User: How does this starting minibinder sit on its target, peptide methionine sulfoxide reductase MsrB?

Target: MSNEPDFWRENLTEEQYRVCRLGGTEAPWSGALNDEKRPGRFDCVCCGQPLFVSDSKFDSGSGWPSFFRPVDDQAVIERRDTSHGMIRTEVLCSGCQAHLGHVFEDGPDPTGLRYCINSICLAFHPDEEQPAT

Starting design: SPEALLEFLRDKGYMSEENYKKVKEMLKDPKKYEWFKKLVESPKASSLNDLAGFLGMSFDELVDYYFEYKAKLAQ

Co-folded model of the target and the binder:
């Protein structure tokens, strides 16, 4: 798949492009996957790479899908993001560098982490259609 | 009160009247209100990140506006 801007504009909705390629954030409680509770897998909407599974999803109360770990330690890239004297850790898809969201240390056991992920960056595949990993 | 931040943002023109009304409607849910209150009261990166998304602002804009608001309160 091409990483050219024209390729992504042709293959993503305008809002998907704004969030996944340009680093925007979707409005809270607006994404279809925030309340998704079925067992399954959450793949990158841009490149299709597996990123998260339902077993790691939790209700943070924040209005965005939240996970306490990625599907494996190769699924995402974590990049320091410093702005206005504040430090955040950006989470990107390792396959295509789509902006997914941020990770914080205010999450639950077992990891203590909260991967706060934009629903629009994910494509959900329930287990009845494909086995979860 | 946590609503004071919203009034500040609307009065300064940092938040549209339409967005202000949407946020106020969402805060009628007590769970969302309690969540919002905690974010406003705890100015750390995670709280301001979530607050920025909730208010429909970039993180940089929200951080600037939030500390302007806090400076006004200190006067």
């Amino acid at each position: 798949m091409s990483n050219e801007p024209d390729f992504w504009r042709e293959n993503l909705t305008e809002e998907q492009y704004r969030v996944c390629r340009l680093g925007g954030t979707e409005a809270p409680w607006s994404g279809a996957l925030n309340d998704e509770k079925r067992p399954g897998r959450f793949d990158c909407v841009c490149c299709g790479q597996p990123l998260f599974v339902s077993d790691s999803k939790f209700d943070s109360g924040s209005g965005w899908p939240s996970f306490f770990r990625p599907v494996d330690d190769q699924a995402v890239i974590e990049r320091r993001d410093t702005s206005h004297g504040m430090i955040r850790t950006e989470v990107l898809c390792s396959g295509c560098q789509a902006h997914l969201g941020h990770v914080f240390e205010d999450g639950p056991d077992p990891t203590g982490l909260r991967y706060c992920i934009n629903s629009i960056c994910l494509a959900f595949h329930p287990d009845e259609e494909q086995p979860a990993t | 009160s946590p609503e004071a931040l919203l009034e500040f943002l609307r009065d300064k023109g940092y938040m549209s009247e339409e967005n202000y009304k949407k946020v106020k409607e969402m805060l009628k849910d007590p769970k969302k209100y309690e969540w919002f209150k905690k974010l406003v009261e705890s100015p750390k990166a995670s709280s301001l990140n979530d607050l920025a998304g909730f208010l429909g602002m970039s993180f940089d804009e929200l951080v600037d506006y939030y500390f302007e608001y806090k400076a006004k309160l200190a006067q």

Model: The structures and outcomes here are all computed predictions, with no binding measured. Binder helices 2 and 3 rest Met26, Lys32 and Trp35 against target Trp29. On helix 4, Asn49 hydrogen-bonds to target Arg88, Asp50 forms a salt bridge with target Arg114, and Phe54 covers target Pro28 and Trp29. Helix 5 lies along target Ser83, His84 and Met86. This design is the initial reference.

User: What do W35Y, S46W and D64L do together?

Model: Predicted binding is stronger, and this variant becomes the reference. Binder Tyr35 keeps target Ser62 and trades Trp29 for Gly61. On helix 4, the larger Trp46 reaches beyond target Phe104 to Asp106, while Phe54 gains target Trp64. On helix 5, Leu64 touches target His84 without aspartate's hydrogen bond. Broader packing may explain the gain, but no mutation earns the credit alone.

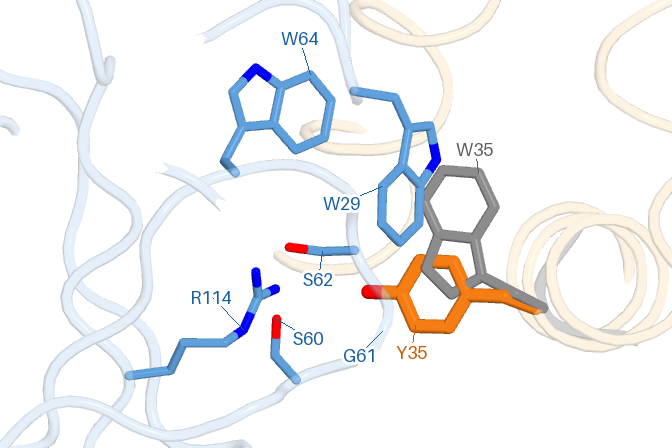
W35Y near target Trp29, Gly61 and Ser62, with the old side chain gray, the new one orange and target residues blue. Throughout, dashed lines are the polar contacts of just the one model drawn; the text counts only contacts that most of the models share.

User: What about Y35H, N49V and L64Y?

Model: These are predicted to be severely damaging. The binder has no reliable placement, so its new contacts are unknown. Valine cannot reproduce binder Asn49's hydrogen bond to target Arg88, though either accompanying mutation could also be responsible.

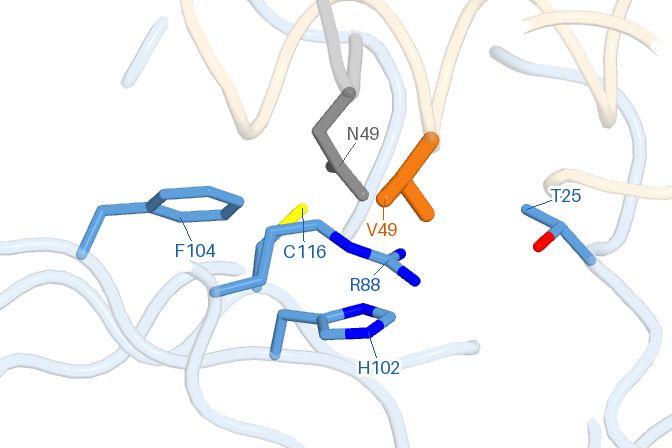
N49V beside target Arg88, His102 and Phe104.

User: How does A45E fare?

Model: It is computed to be unfavorable. Binder Ala45, on helix 4, grazes target Met86, Ile87, Arg88 and Phe104. Glutamate settles against Met86 without a hydrogen bond, and binder Phe54 loses target Trp64. Bringing a charge into the interface without a polar partner may be costly.

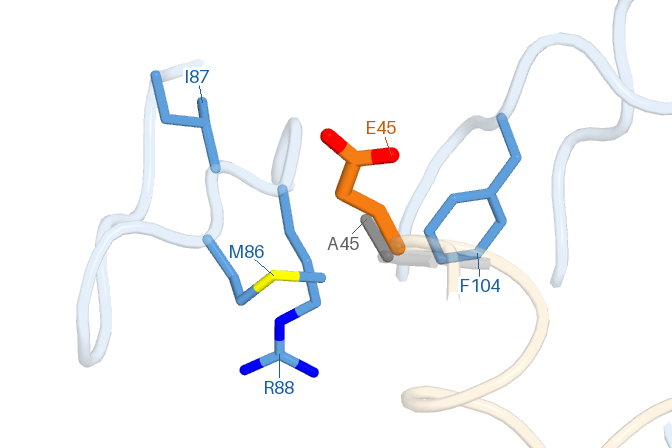
A45E among target Met86, Ile87, Arg88 and Phe104.

User: And M26Q, A45P and D50E?

Model: Predicted binding is far weaker, with no dependable arrangement of the complex. Proline may distort binder helix 4, while glutamate lengthens the side chain that pairs with target Arg114. Glutamine also puts a more polar group by target Trp29. These effects cannot be separated.

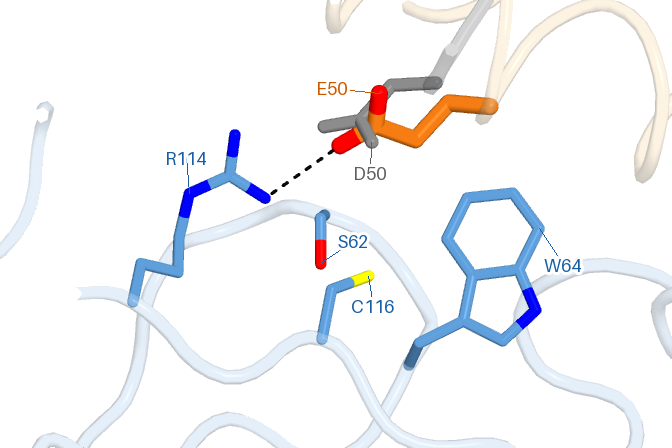
D50E near target Trp64 and Arg114.

User: What happens with Y35W, F54A and L64W?

Model: They are expected to reduce affinity greatly. Binder Trp35 meets target Ser62 and Trp64, and the tryptophan at binder position 64 retains target His84. Ala54, however, only brushes the target's Pro28 and Trp64, which phenylalanine covers along with Ser62. Losing that ring is a plausible cause, though it is not isolated.

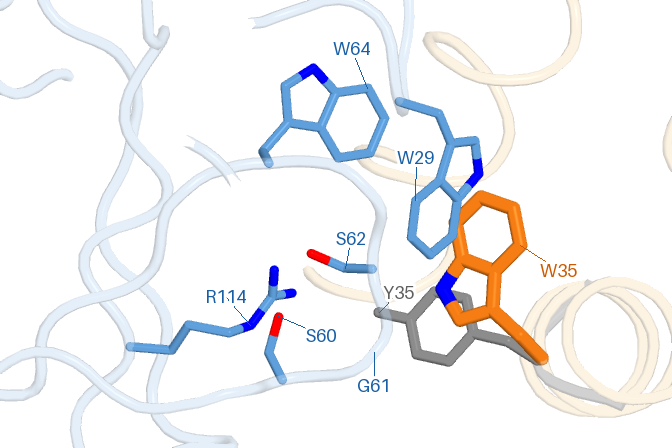
Y35W near target Gly61, Ser62 and Trp64.

User: What does Y35F do alone?

Model: Predicted binding is weaker. Binder Phe35 keeps target Gly61 and Ser62 and adds Trp29, but binder Phe54 loses target Trp64. Tyrosine's hydroxyl has no identified hydrogen bond here, so it may help indirectly, by positioning the ring against the target loop.

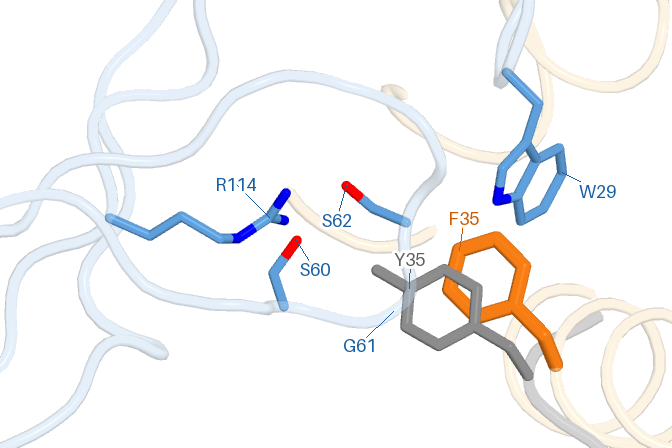
Y35F beside target Trp29, Gly61 and Ser62.

User: And F54Y?

Model: This mutation is expected to enhance affinity, and it joins the reference. Binder Tyr54 preserves the ring's packing against target Pro28, Ser62 and Trp64 while adding hydrogen bonds to Trp29 and the Ser62 backbone. Loops often leave backbone groups available for pairing, and the hydroxyl appears to exploit that without sacrificing the aromatic fit.

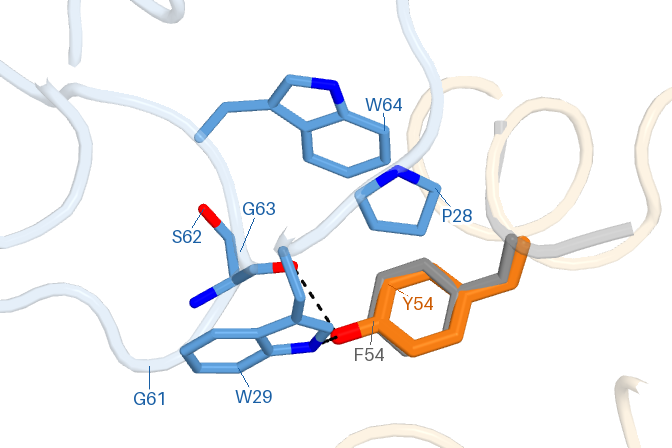
F54Y among target Pro28, Trp29, Ser62 and Trp64.

User: How do Y35M, Y54F and L64V compare?

Model: They are computed to be highly unfavorable. Binder Phe54 gives up tyrosine's hydrogen bonds and packs only against target Trp29. Binder Met35 still meets target Gly61 and Ser62, and Val64 holds target His84, but neighboring Val63 slips off that histidine. The damage may therefore involve both helices 4 and 5.

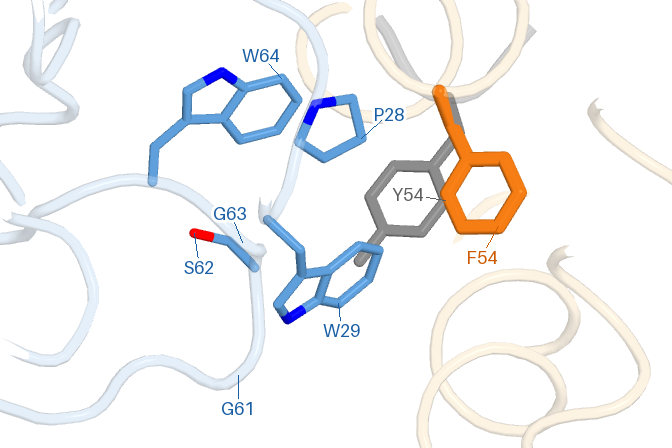
Y54F near target Pro28, Trp29, Ser62 and Trp64.

User: What about A45E with S47A and L55V?

Model: The combination is predicted to be advantageous and becomes the reference. Where alanine makes only glancing contact, binder Glu45 lies against target Met86 and Ile87 and hydrogen-bonds to the Ile87 backbone. Positions 47 and 55, also on helix 4, have no lasting target contact before or after. The bond may explain why glutamate fares differently now, but whether its companions or the earlier F54Y enable it is unresolved.

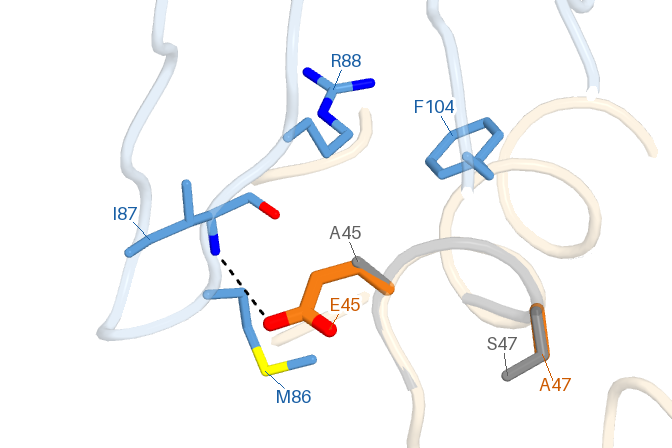
A45E and S47A, with target Met86, Ile87 and Arg88.

User: What do K21R, M26L and L62M change?

Model: Predicted binding is about the same, so the reference stays. Binder Leu26 meets target Trp29 more fully than methionine now does, and binder Tyr54 adds packing there too. Binder positions 21 and 62 remain off the interface. The extra contact brings no evident benefit.

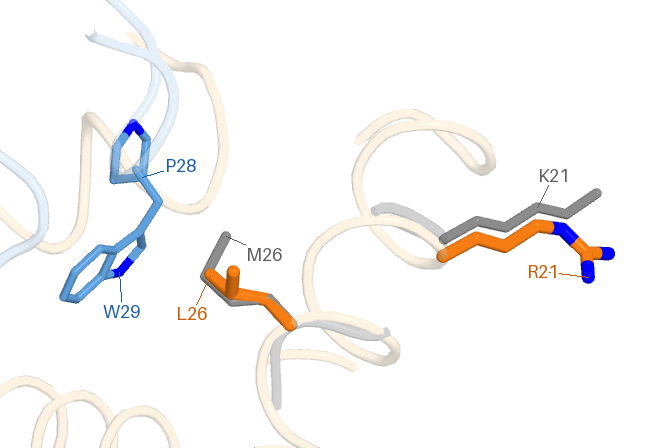
M26L and K21R, with target Pro28 and Trp29.

User: And K32V?

Model: It is predicted to be tolerated, without a gain, and is not carried forward. Valine rests on target Trp29 as lysine does, and binder Met26 picks up target Pro28. This suggests that the contact depends on lysine's hydrocarbon portion more than its charge.

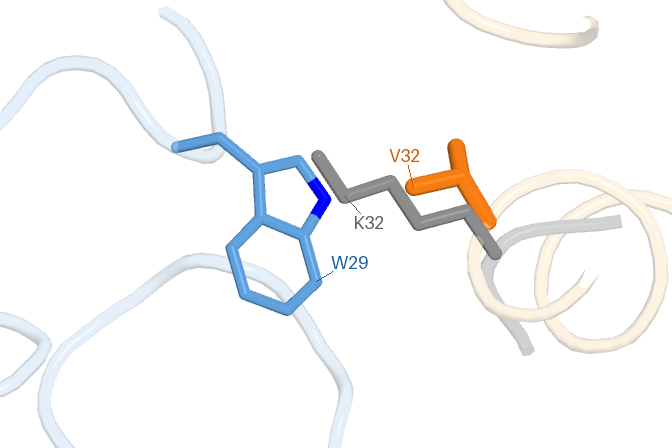
K32V beside target Trp29.

User: How about L48G, D50Y and D60N?

Model: Affinity is expected to fall sharply, and no trustworthy bound structure emerges. Tyrosine cannot replace binder Asp50's salt bridge to target Arg114, glycine may loosen helix 4, and D60N alters the group that hydrogen-bonds to target Ser83. Any of these could contribute.

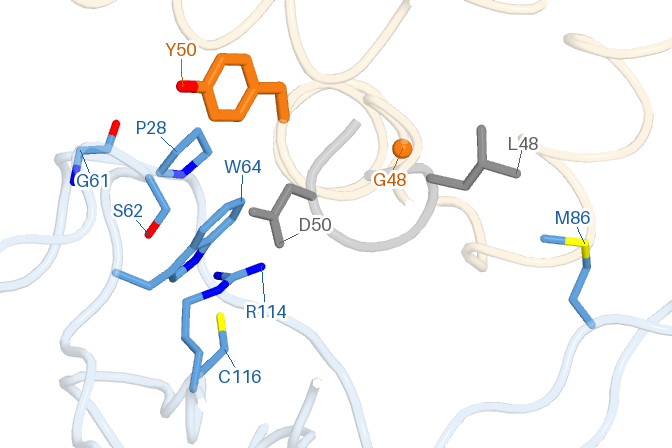
D50Y and L48G overlaid on the reference's pose, with target Trp64, Met86 and Arg114.

User: What is the effect of N19Q?

Model: It is computed to be neutral, leaving the reference in place. Neither amide at this helix 2 position engages the target consistently, which probably explains the indifference.

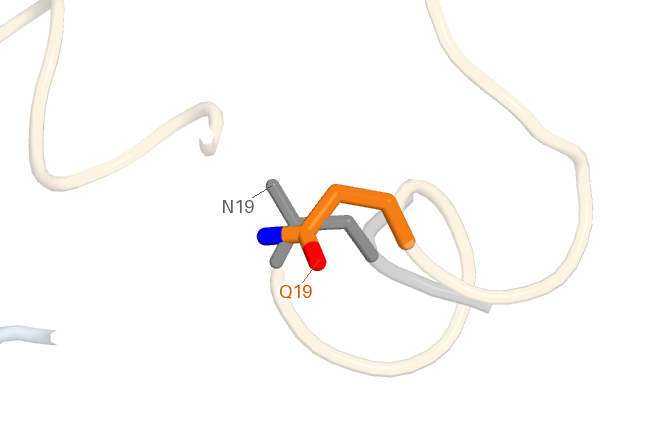
N19Q, with no target residue near enough to draw.

User: And M26L, K32V and L48I together?

Model: Expected affinity is essentially unchanged, and the reference holds. Binder Leu26 still only skims target Pro28 and Trp29, while Val32 keeps that tryptophan and Tyr54 gains packing on it. Binder Ile48 sits more firmly than leucine on target Met86, but Glu45 loses its bond to the target's Ile87 backbone. Gains and losses may cancel.

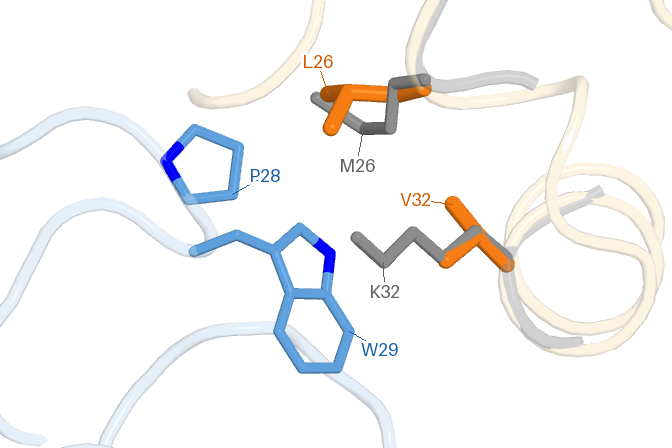
M26L and K32V near target Pro28 and Trp29.

User: What does N49D do?

Model: It is expected to reduce affinity. Binder Asp49 keeps the packing against target Arg88 and Phe104 and exchanges asparagine's hydrogen bond for a salt bridge to Arg88. Those contacts do not explain the decline. Possibly, stripping water from a carboxylate near binder Glu45 and Asp50 costs more than the pairing returns.

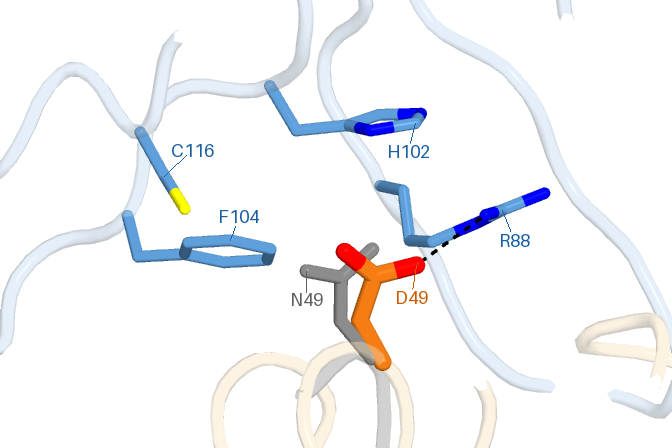
N49D beside target Arg88 and Phe104.

User: How do K32G, D50P and L64M fare?

Model: Predicted binding is much weaker, and the binder's position becomes uncertain. Proline removes the charge facing target Arg114 and may disrupt helix 4, while glycine removes the side chain resting on target Trp29. Methionine by target His84 seems milder, but its share is unknown.

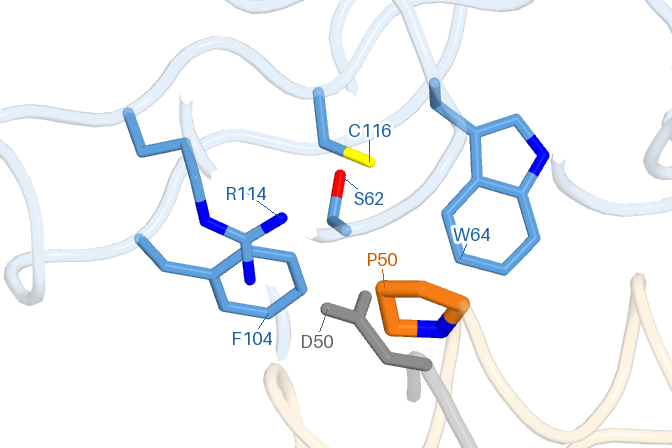
D50P overlaid on the reference's pose, near target Trp64 and Arg114.

User: What about E45A, W46S and Y54F?

Model: Restoring these starting residues is computed to be unfavorable. Binder Ala45 loses the bond to target Ile87, and Ser46 keeps target Phe104 but falls short of Asp106. Binder Phe54 retains its packing without the bonds to target Trp29 and Ser62. This fits the earlier benefit of Tyr54, although the individual costs are mixed.

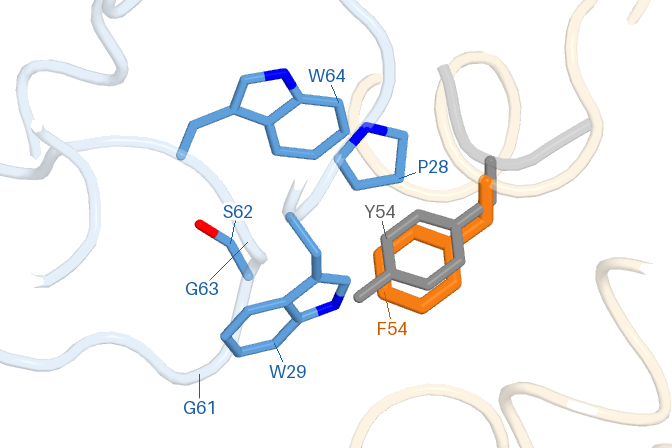
Y54F beside target Trp29, Ser62 and Trp64.

User: And E45Y?

Model: This is predicted to be very damaging. Binder Tyr45 keeps target Met86 but loses both packing and backbone bonding with Ile87. Binder Phe67 gains contact with target Met86, evidently without compensating. A bulky ring probably cannot meet this strand as flexible glutamate can.

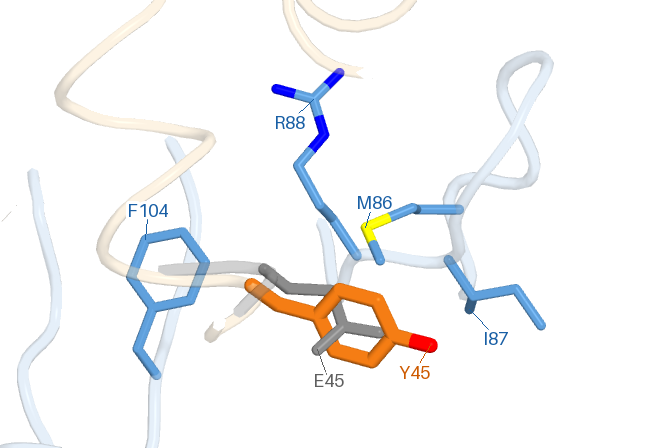
E45Y near target Met86, Ile87 and Arg88.

User: Which design comes out best overall?

Model: It is the variant carrying W35Y, A45E, S46W, S47A, F54Y, L55V and D64L. Its predicted binding is far stronger than the starting design's, and its interface is modelled with confidence.

Final design: SPEALLEFLRDKGYMSEENYKKVKEMLKDPKKYEYFKKLVESPKEWALNDLAGYVGMSFDELVLYYFEYKAKLAQ

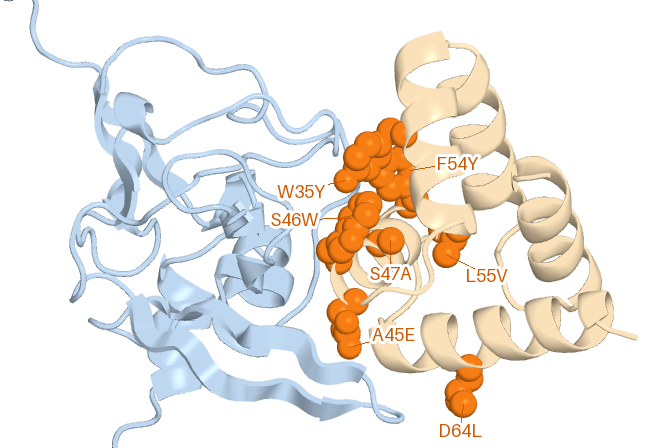
The whole final complex, with the target pale blue, the binder pale orange and side chains that differ from the start as orange spheres.

User: What does this target want from a binder?

Model: The predictions favor aromatic packing combined with well-placed polar groups, mostly on binder helix 4. Single mutations support tyrosine over phenylalanine at binder positions 54 and 35, against the target loop around Ser62, and neutral Asn49 over aspartate opposite target Arg88. Binder Glu45 is favored in the setting where it reaches the target's Ile87 backbone.

With less direct support, they favor a large aromatic at binder position 46 over target Phe104, and binder Asp50 paired with target Arg114. Every variant replacing that aspartate fares badly, though each carries other mutations. On helix 5, hydrophobic Phe59, Val63 and Leu64 cover the target's His84 and Met86 region, while Asp60 bonds to target Ser83. Binder positions 19, 26 and 32 tolerate some substitution.

The predictions argue against a bulky ring at binder position 45 or a negative charge at 49 and, from combined mutations only, against shrinking position 54 or putting proline or glycine into the contacting helices.